The target is a lipid/polyisoprenoid-binding YceI-like domain-containing protein.

Target sequence: MMHTDRIKTNMRFVSLFTVMLATASAAETSWILTPDSEVGFHIDSLGVNIVKARFNTVQSWMKFDPAVLQNASVRFVLDVNSLSFDKPAMRNMILGQDLFYAEKYKTVTFKSNNFKALDDYRYVISGQLTIRGVSKPVIFNATLKPVSYRNHLMDVSATTTIDRSDFGMKKAFGGVGEKVNIQLVGQWKNSP

Starting minibinder sequence: MPSSFSDFDFRFLAFLAREALESARAIDASDDDDSDDNRRRRRRYYRLYAIIMRILPRMRRQQQ

Structure prediction before any mutation:
Amino acid sequence: MMHTDRIKTNMRFVSLFTVMLATASAAETSWILTPDSEVGFHIDSLGVNIVKARFNTVQSWMKFDPAVLQNASVRFVLDVNSLSFDKPAMRNMILGQDLFYAEKYKTVTFKSNNFKALDDYRYVISGQLTIRGVSKPVIFNATLKPVSYRNHLMDVSATTTIDRSDFGMKKAFGGVGEKVNIQLVGQWKNSP
Amino acid sequence: MPSSFSDFDFRFLAFLAREALESARAIDASDDDDSDDNRRRRRRYYRLYAIIMRILPRMRRQQQ
């Protein structure tokens, strides 16, 4: 049975090539958001902005390969106390007990459950958004476009609109400021 | 009609009225206040302020 030993040696070389291909594929599928990216929200009334805010502390993790979209996932953890406002006087009301209640609810989180491709670079990303301890299904419309001369970068623009009272925030008379526009603008960086 | 206005309703609308008025006045004070976009934004901020100010006195009476 001397022939079986030589076959085993050849199969080990094949296994090394397979591991190298899998390792290279895994390294290209993990992404983190760059520090200069902006995650925030704005509220408009009568066609003018009344609130604009940005999260300054953001944790993010994405798995994404457009060839294997069913394996794609993204998570965000946003520090509510890291919010800055274009008008600083807004902070005490927005972070207060009637709205974010930041003293009790320290984070906003998002966890995706599905990516659906629309065209070359546009995606519909569904998942669970948790604000003020309340989780609701939300759909983001996103553009994820590779930077053609830099394989380690991908431009992102993502938006959605929510009703803030769905998350337990107090509803204002006449529904003023009820619609919240959430946005992300920046870049994903490959994180092997 | 809701049975009463909450303390939150008054505080939130009073806050928005203040911010709208300040935004309109900031455009009035700017060097670029006569652009079509700034004129439209200023009008809309003053309109938002005016709408809220018609409501606030009713809320104050109910809180007394």
């Amino acid at each position: 049975m001397m022939h079986t030993d030589r076959i085993k040696t050849n199969m080990r070389f094949v296994s090394l090539f397979t591991v190298m291909l899998a390792t290279a594929s895994a390294a290209e599928t993990s992404w983190i958001l760059t520090p200069d990216s902006e995650v925030g929200f704005h509220i408009d009334s009568l066609g003018v902005n009344i609130v604009k805010a940005r999260f300054n502390t953001v944790q993010s993790w994405m798995k994404f390969d457009p060839a294997v979209l069913q394996n794609a996932s993204v998570r965000f953890v946003l520090d509510v106390n890291s919010l800055s406002f274009d008008k600083p006087a807004m902070r005490n009301m927005i972070l207060g007990q009637d709205l974010f209640y930041a003293e009790k609810y320290k984070t906003v989180t998002f966890k995706s459950n599905n990516f659906k491709a629309l065209d070359d670079y546009r995606y519909v990303i569904s998942g669970q958004l948790t604000i003020r301890g309340v989780s609701k299904p939300v759909i983001f419309n996103a553009t994820l476009k590779p930077v053609s001369y830099r394989n380690h970068l991908m431009d992102v623009s993502a938006t959605t609109t929510i009703d803030r009272s769905d998350f337990g925030m107090k509803k204002a008379f006449g529904g003023v400021g009820e619609k919240v526009n959430i946005q992300l603008v920046g870049q994903w960086k490959n994180s092997p | 009609m809701p049975s009463s206005f909450s303390d939150f309703d008054f505080r939130f609308l009073a806050f928005l009225a203040r911010e709208a008025l300040e935004s309109a006045r900031a455009i009035d004070a700017s060097d670029d206040d006569d652009s079509d976009d700034n004129r439209r934004r200023r009008r809309r901020y003053y309109r938002l302020y005016a709408i809220i100010m018609r409501i606030l006195p009713r809320m104050r009476r109910q809180q007394q």

All structures and binding outcomes here are computed predictions, with no affinity measurements behind them.

## Variant 1: F15L

The F15L variant's affinity for the target is estimated to be higher than that of the starting design. Phe15, in the binder's first helix, lies against the target's helical Met90 and Met93. Leucine keeps both contacts and adds the target's Ala89, while binder Glu19 settles against target Lys87. A smaller aliphatic side chain may fit this methionine surface more easily than a rigid ring. F15L becomes the parent sequence, on which the next swap is made.

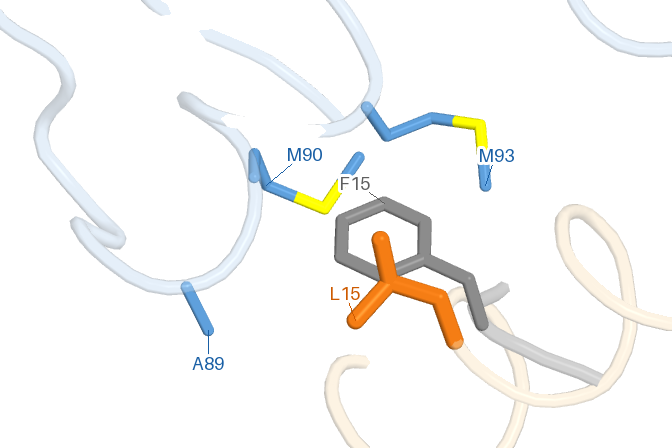
F15L beside target Ala89, Met90 and Met93, with the old side chain in gray, the new one in orange and target residues in blue. Dashes in these pictures mark polar contacts in a single prediction; only those that persist from model to model count as bonds in the text.

## Variant 2: I51M

If I51M is engineered into the parent sequence, the target is predicted to find it an essentially unchanged partner. Ile51, in the second helix, only grazes target Leu46. The longer methionine also brushes the target's Ser45 and Val176, and binder Leu16 picks up target Met90. Methionine's own contacts remain glancing, probably burying too little surface to matter. The swap is not kept.

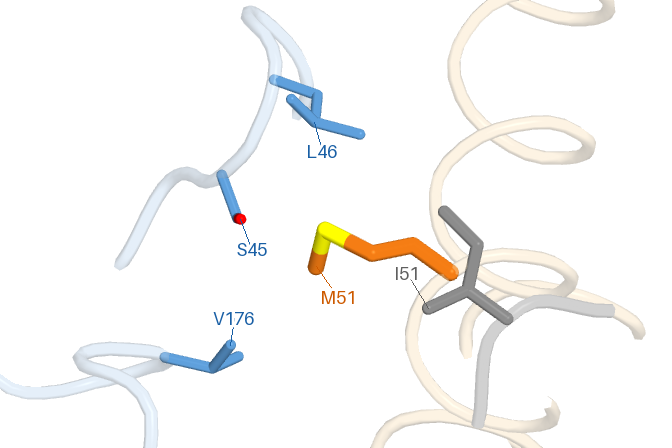
I51M with target Ser45, Leu46 and Val176.

## Variant 3: D9F

Incorporating D9F is expected to reduce affinity sharply. Asp9, in the first helix, rests against the target's loop residue Phe173 and hydrogen-bonds to its backbone. With phenylalanine here, the binder can no longer be placed reliably on the target, so the new contacts are unknown. A bulky ring may crowd the loop or be a poor substitute for an acid beside backbone polar groups. Asp9 stays.

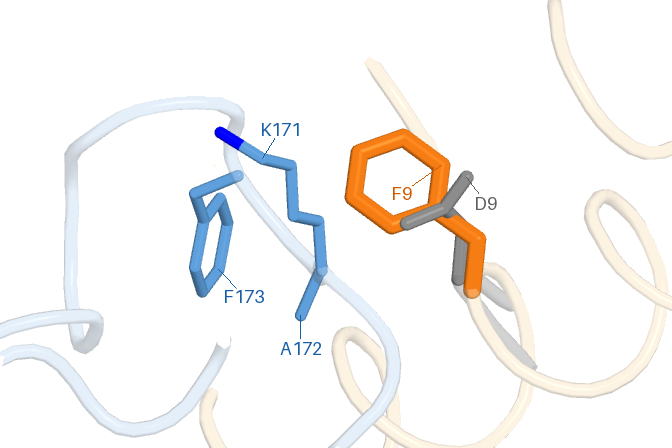
D9F with target Lys171, Ala172 and Phe173.

## Variant 4: Q62E

With Q62E, the binder appears in the model to bind about as tightly as the parent sequence. Position 62 is near the end of the second helix, where neither glutamine nor glutamate holds a lasting contact with the target. Binder Ile55 regains a contact with target Phe173 seen in the starting design, but the added charge has no evident partner. The swap is dropped.

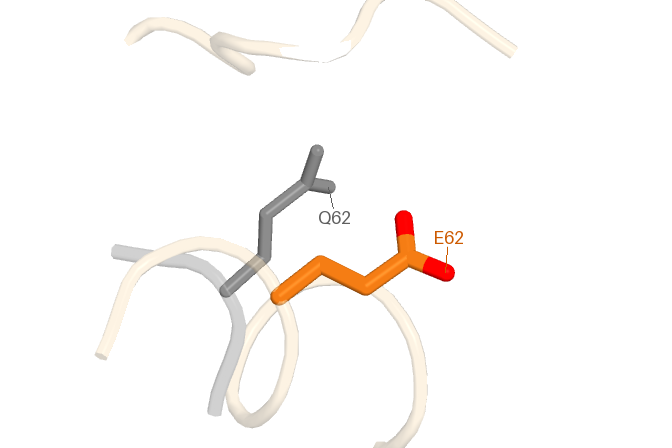
Q62E, with no target residue near enough to be drawn.

## Variant 5: D9E + F10I

The binder is changed by D9E + F10I, and what follows for predicted binding is enhancement. Glu9 gives up aspartate's hydrogen bond to the Phe173 backbone and only skims the target's Lys171, Ala172 and Phe173. Its neighbor in the first helix, position 10, has no persistent target contact as either phenylalanine or isoleucine. Binder Ile55 again meets target Phe173.

These contacts do not readily explain the gain, and neither swap can be credited alone. The Asp9 hydrogen bond does seem dispensable in this setting, so the trouble with D9F may have been bulk or loss of charge. Both swaps enter the parent sequence.

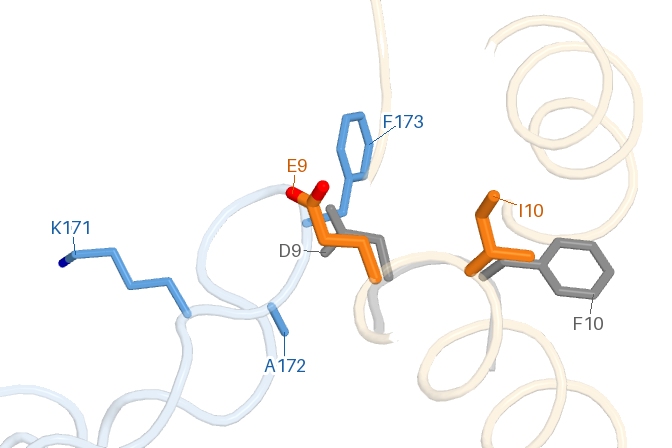
D9E + F10I with target Lys171, Ala172 and Phe173.

## Variant 6: R40I

Carrying R40I, the binder is predicted to bind the target much as before. Arg40, in the second helix, makes only slight contact with the target's loop residue Gly47, and the shorter isoleucine has no regular partner. Losing so marginal a contact apparently costs little, even with the positive charge removed. The parent sequence keeps Arg40.

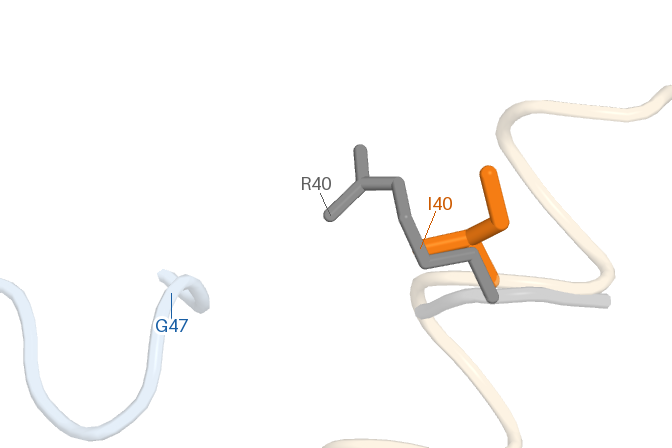
R40I with target Gly47.

## Variant 7: Y45W

The Y45W variant's estimated affinity is higher than that of the parent sequence. Tyr45, in the second helix, leans on the target's strand at Val48 and hydrogen-bonds to the backbone of Asn49. Tryptophan loses that bond but spreads across the target's Val48, Asn49, Ile50 and Lys87. Elsewhere, binder Glu19 loses contact with target Met90.

The broader ring probably buries enough additional surface, including the hydrocarbon part of the lysine, to outweigh these losses. Y45W is carried forward.

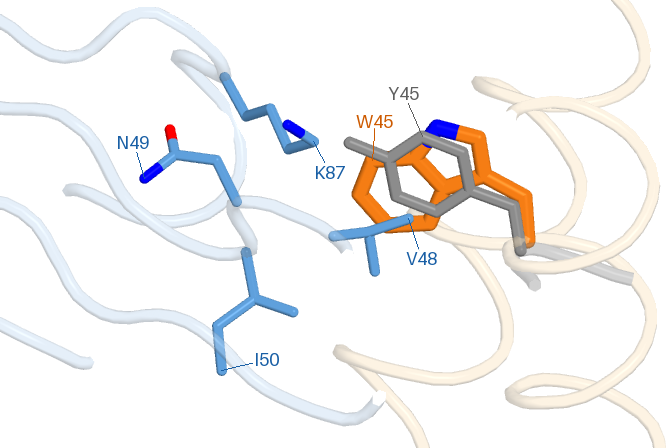
Y45W with target Val48, Asn49, Ile50 and Lys87.

## Variant 8: L13Q + R25E

With L13Q + R25E engineered in, the binder should, by prediction, be about as tight a partner as before. In the first helix, Leu13 makes a nonpolar contact with target Phe173, whereas glutamine hydrogen-bonds to that residue's backbone. Position 25, further along the helix, stays clear of the target with either charge.

The binder's Pro2, Glu9 and Glu19 gain contacts with the target's Phe173, Ala172 and Met90, respectively, while binder Arg11 loses target Met93. The gains and losses may roughly cancel. Neither swap is retained.

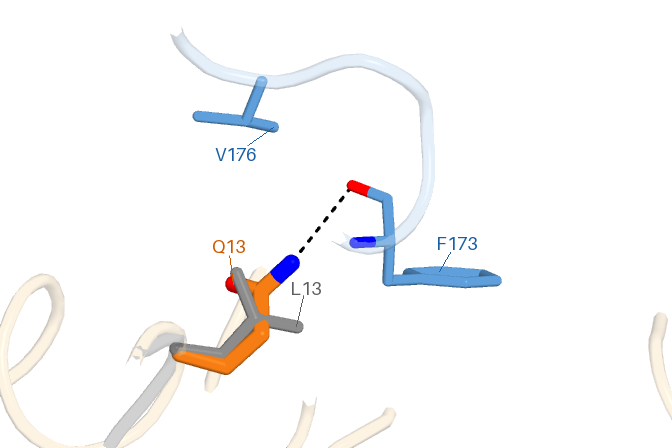
L13Q with target Phe173 and Val176.

## Variant 9: Y49H

Incorporating Y49H is not expected to alter affinity appreciably. Binder position 49 is in the second helix, and neither tyrosine nor the smaller histidine engages the target consistently. Binder Leu15 recovers a contact with target Ala89 that the parent sequence now lacks, without a clear benefit. Tyr49 remains.

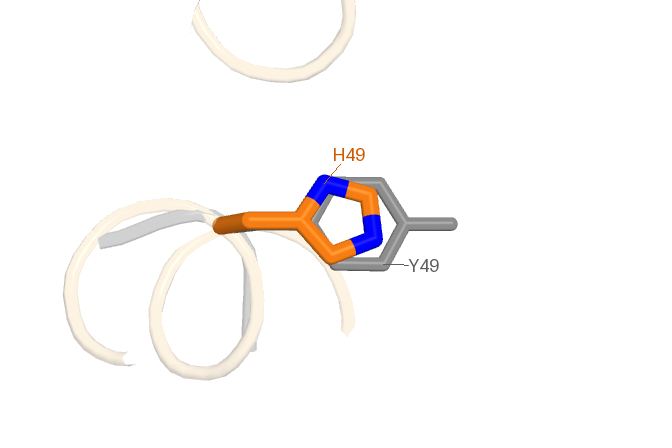
Y49H, with no target residue close enough to show.

## Variant 10: R11V

With R11V, the modelled binder appears to bind the target less tightly. Arg11, in the first helix, lies against target Met93 and forms a salt bridge with the target's loop residue Asp98. Valine keeps the Met93 contact but cannot pair with the acid, and a renewed contact between binder Glu19 and target Met90 does not make up the difference.

The lost salt bridge is the likeliest cause, although valine's poor helix propensity could contribute. Arg11 is retained.

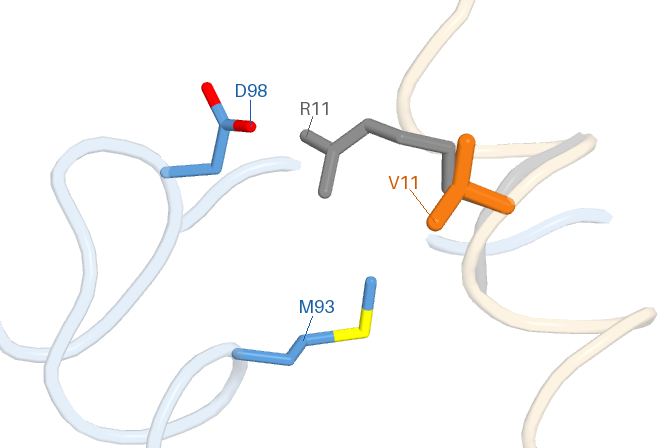
R11V with target Met93 and Asp98.

## Variant 11: F8L

The binder is changed by F8L, and the computed consequence for binding is severe impairment. Phe8, in the first helix, nestles among the target's Met93, Asp98, Leu99, Lys170, Lys171 and Ala172. With leucine, no dependable bound arrangement emerges, so its contacts cannot be described.

The ring seems to act as an anchor, filling a site that leucine is too small or the wrong shape to fill. The same exchange was favorable at position 15, which shows how much its effect depends on the surroundings. Phe8 stays.

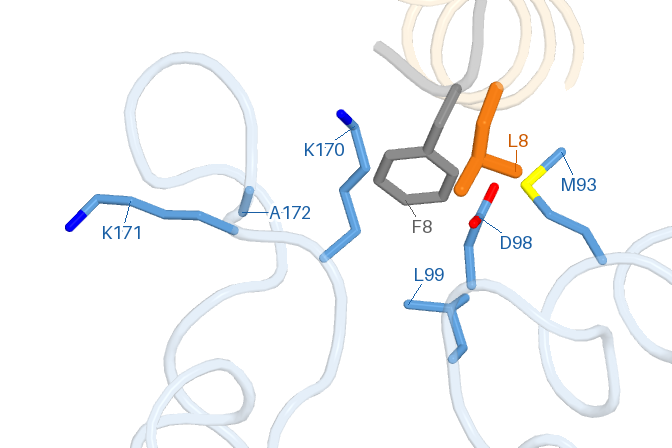
F8L with target Met93, Asp98, Leu99, Lys170, Lys171 and Ala172.

## Variant 12: L13Q

Given L13Q alone, the binder is predicted to bind about as readily as the parent sequence. Glutamine again replaces leucine's nonpolar contact with target Phe173 with a hydrogen bond to its backbone. The extra contacts of binder Pro2, Glu9 and Glu19 also return, so they do not require R25E.

The neutral result of variant 8 is therefore unlikely to hide strong opposing effects of its swaps. Position 13 seems able to meet this loop through either kind of chemistry. The parent sequence keeps leucine.

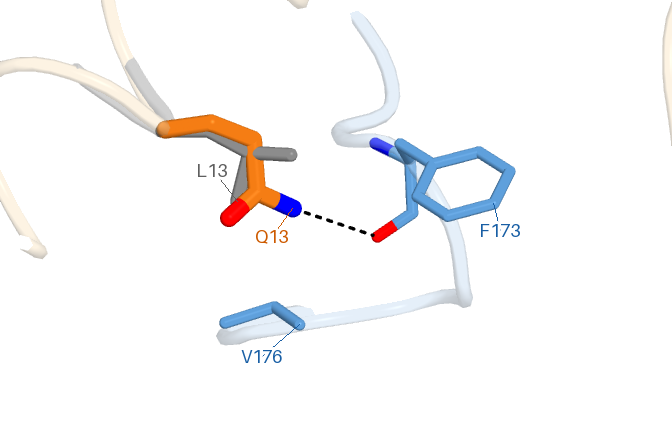
L13Q alone, with target Phe173 and Val176.

## Variant 13: F5Y

The F5Y variant's affinity is estimated to be close to that of the parent sequence. Phe5, in the loop before the first helix, rests against target Phe173, and tyrosine does the same. The aromatic contact survives and the added hydroxyl finds no new partner, which plausibly explains the similar result. The swap is not adopted.

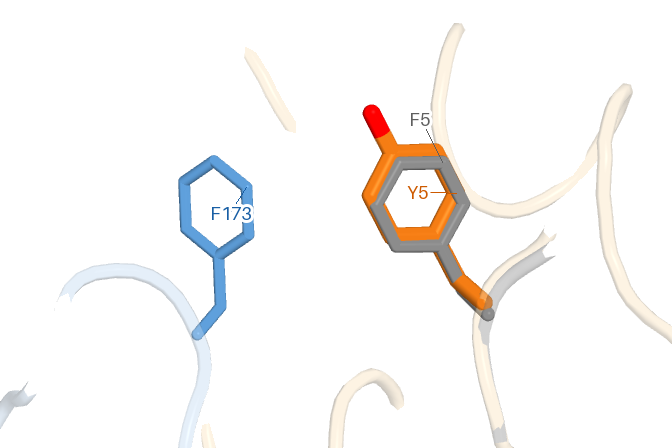
F5Y with target Phe173.

## Variant 14: L48I

If L48I is introduced, the target is expected to find the binder neither a clearly tighter nor a looser partner. Leu48, in the second helix, sits against target Leu46. Isoleucine holds that contact and adds target Val48, while binder Glu9 closes up to the target's Ala172 and Phe173. The isomers probably cover this nonpolar patch about equally well despite the added contacts. Leu48 stays.

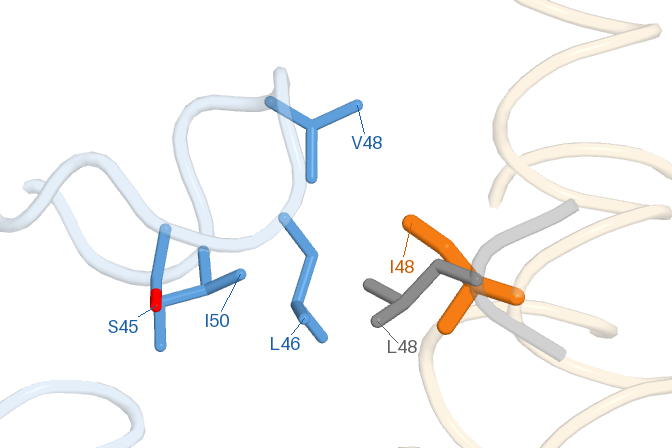
L48I with target Ser45, Leu46, Val48 and Ile50.

## Variant 15: R44K

Incorporating R44K leaves predicted affinity about the same. Arg44, in the second helix, lies along the target's Gly47 and Val48, and lysine keeps both contacts. Binder Leu15 also regains target Ala89. Neither basic residue forms a salt bridge here, so their similar long stems may be what the target senses. The swap is not carried forward.

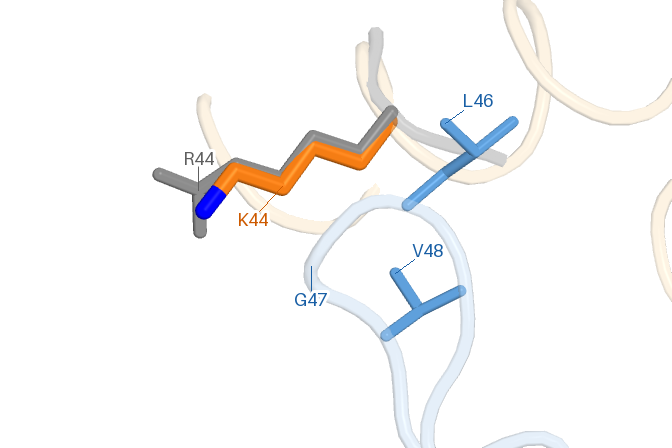
R44K with target Leu46, Gly47 and Val48.

## The resulting design

The best design overall is variant 7, which carries D9E + F10I + F15L + Y45W. It is predicted to bind far better than the starting design, and its interface is modelled with confidence.

Final sequence: MPSSFSDFEIRFLALLAREALESARAIDASDDDDSDDNRRRRRRWYRLYAIIMRILPRMRRQQQ

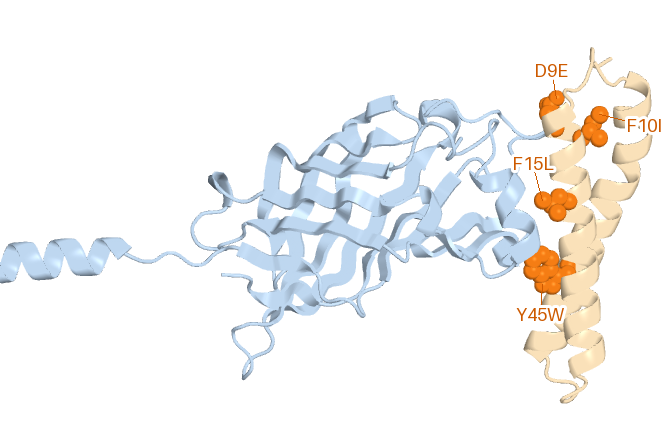
The whole final complex, with the target in pale blue, the binder in pale orange and the side chains that differ from the start as orange spheres.

## What the target wants

On the binder's first helix, the predictions favor phenylalanine at position 8, in the site between target Met93, Leu99 and the Lys170–Ala172 loop, and arginine at 11 to pair with target Asp98. They prefer leucine to phenylalanine at 15, against the target's Met90 and Met93. An acid suits position 9, with glutamate tested only alongside Ile10. On the second helix, they favor tryptophan's broad ring at 45, spanning the target's Val48–Ile50 strand and Lys87.

Other binder residues complete the modelled interface. Phe12 meets the target's Met93, Ala172 and Val176, Leu16 meets Ile50, Glu19 meets Lys87, and Ile55 and Met59 meet Phe173, though none of these positions was varied. There is latitude for phenylalanine or tyrosine at binder position 5, leucine or glutamine at 13, arginine or lysine at 44, and leucine or isoleucine at 48.

The predictions argue against shrinking Phe8 to leucine, putting phenylalanine at position 9, or giving up the Arg11 salt bridge. The swaps tried at binder positions 25, 40, 49, 51 and 62, which touch the target lightly or not at all, offer no clear predicted gain.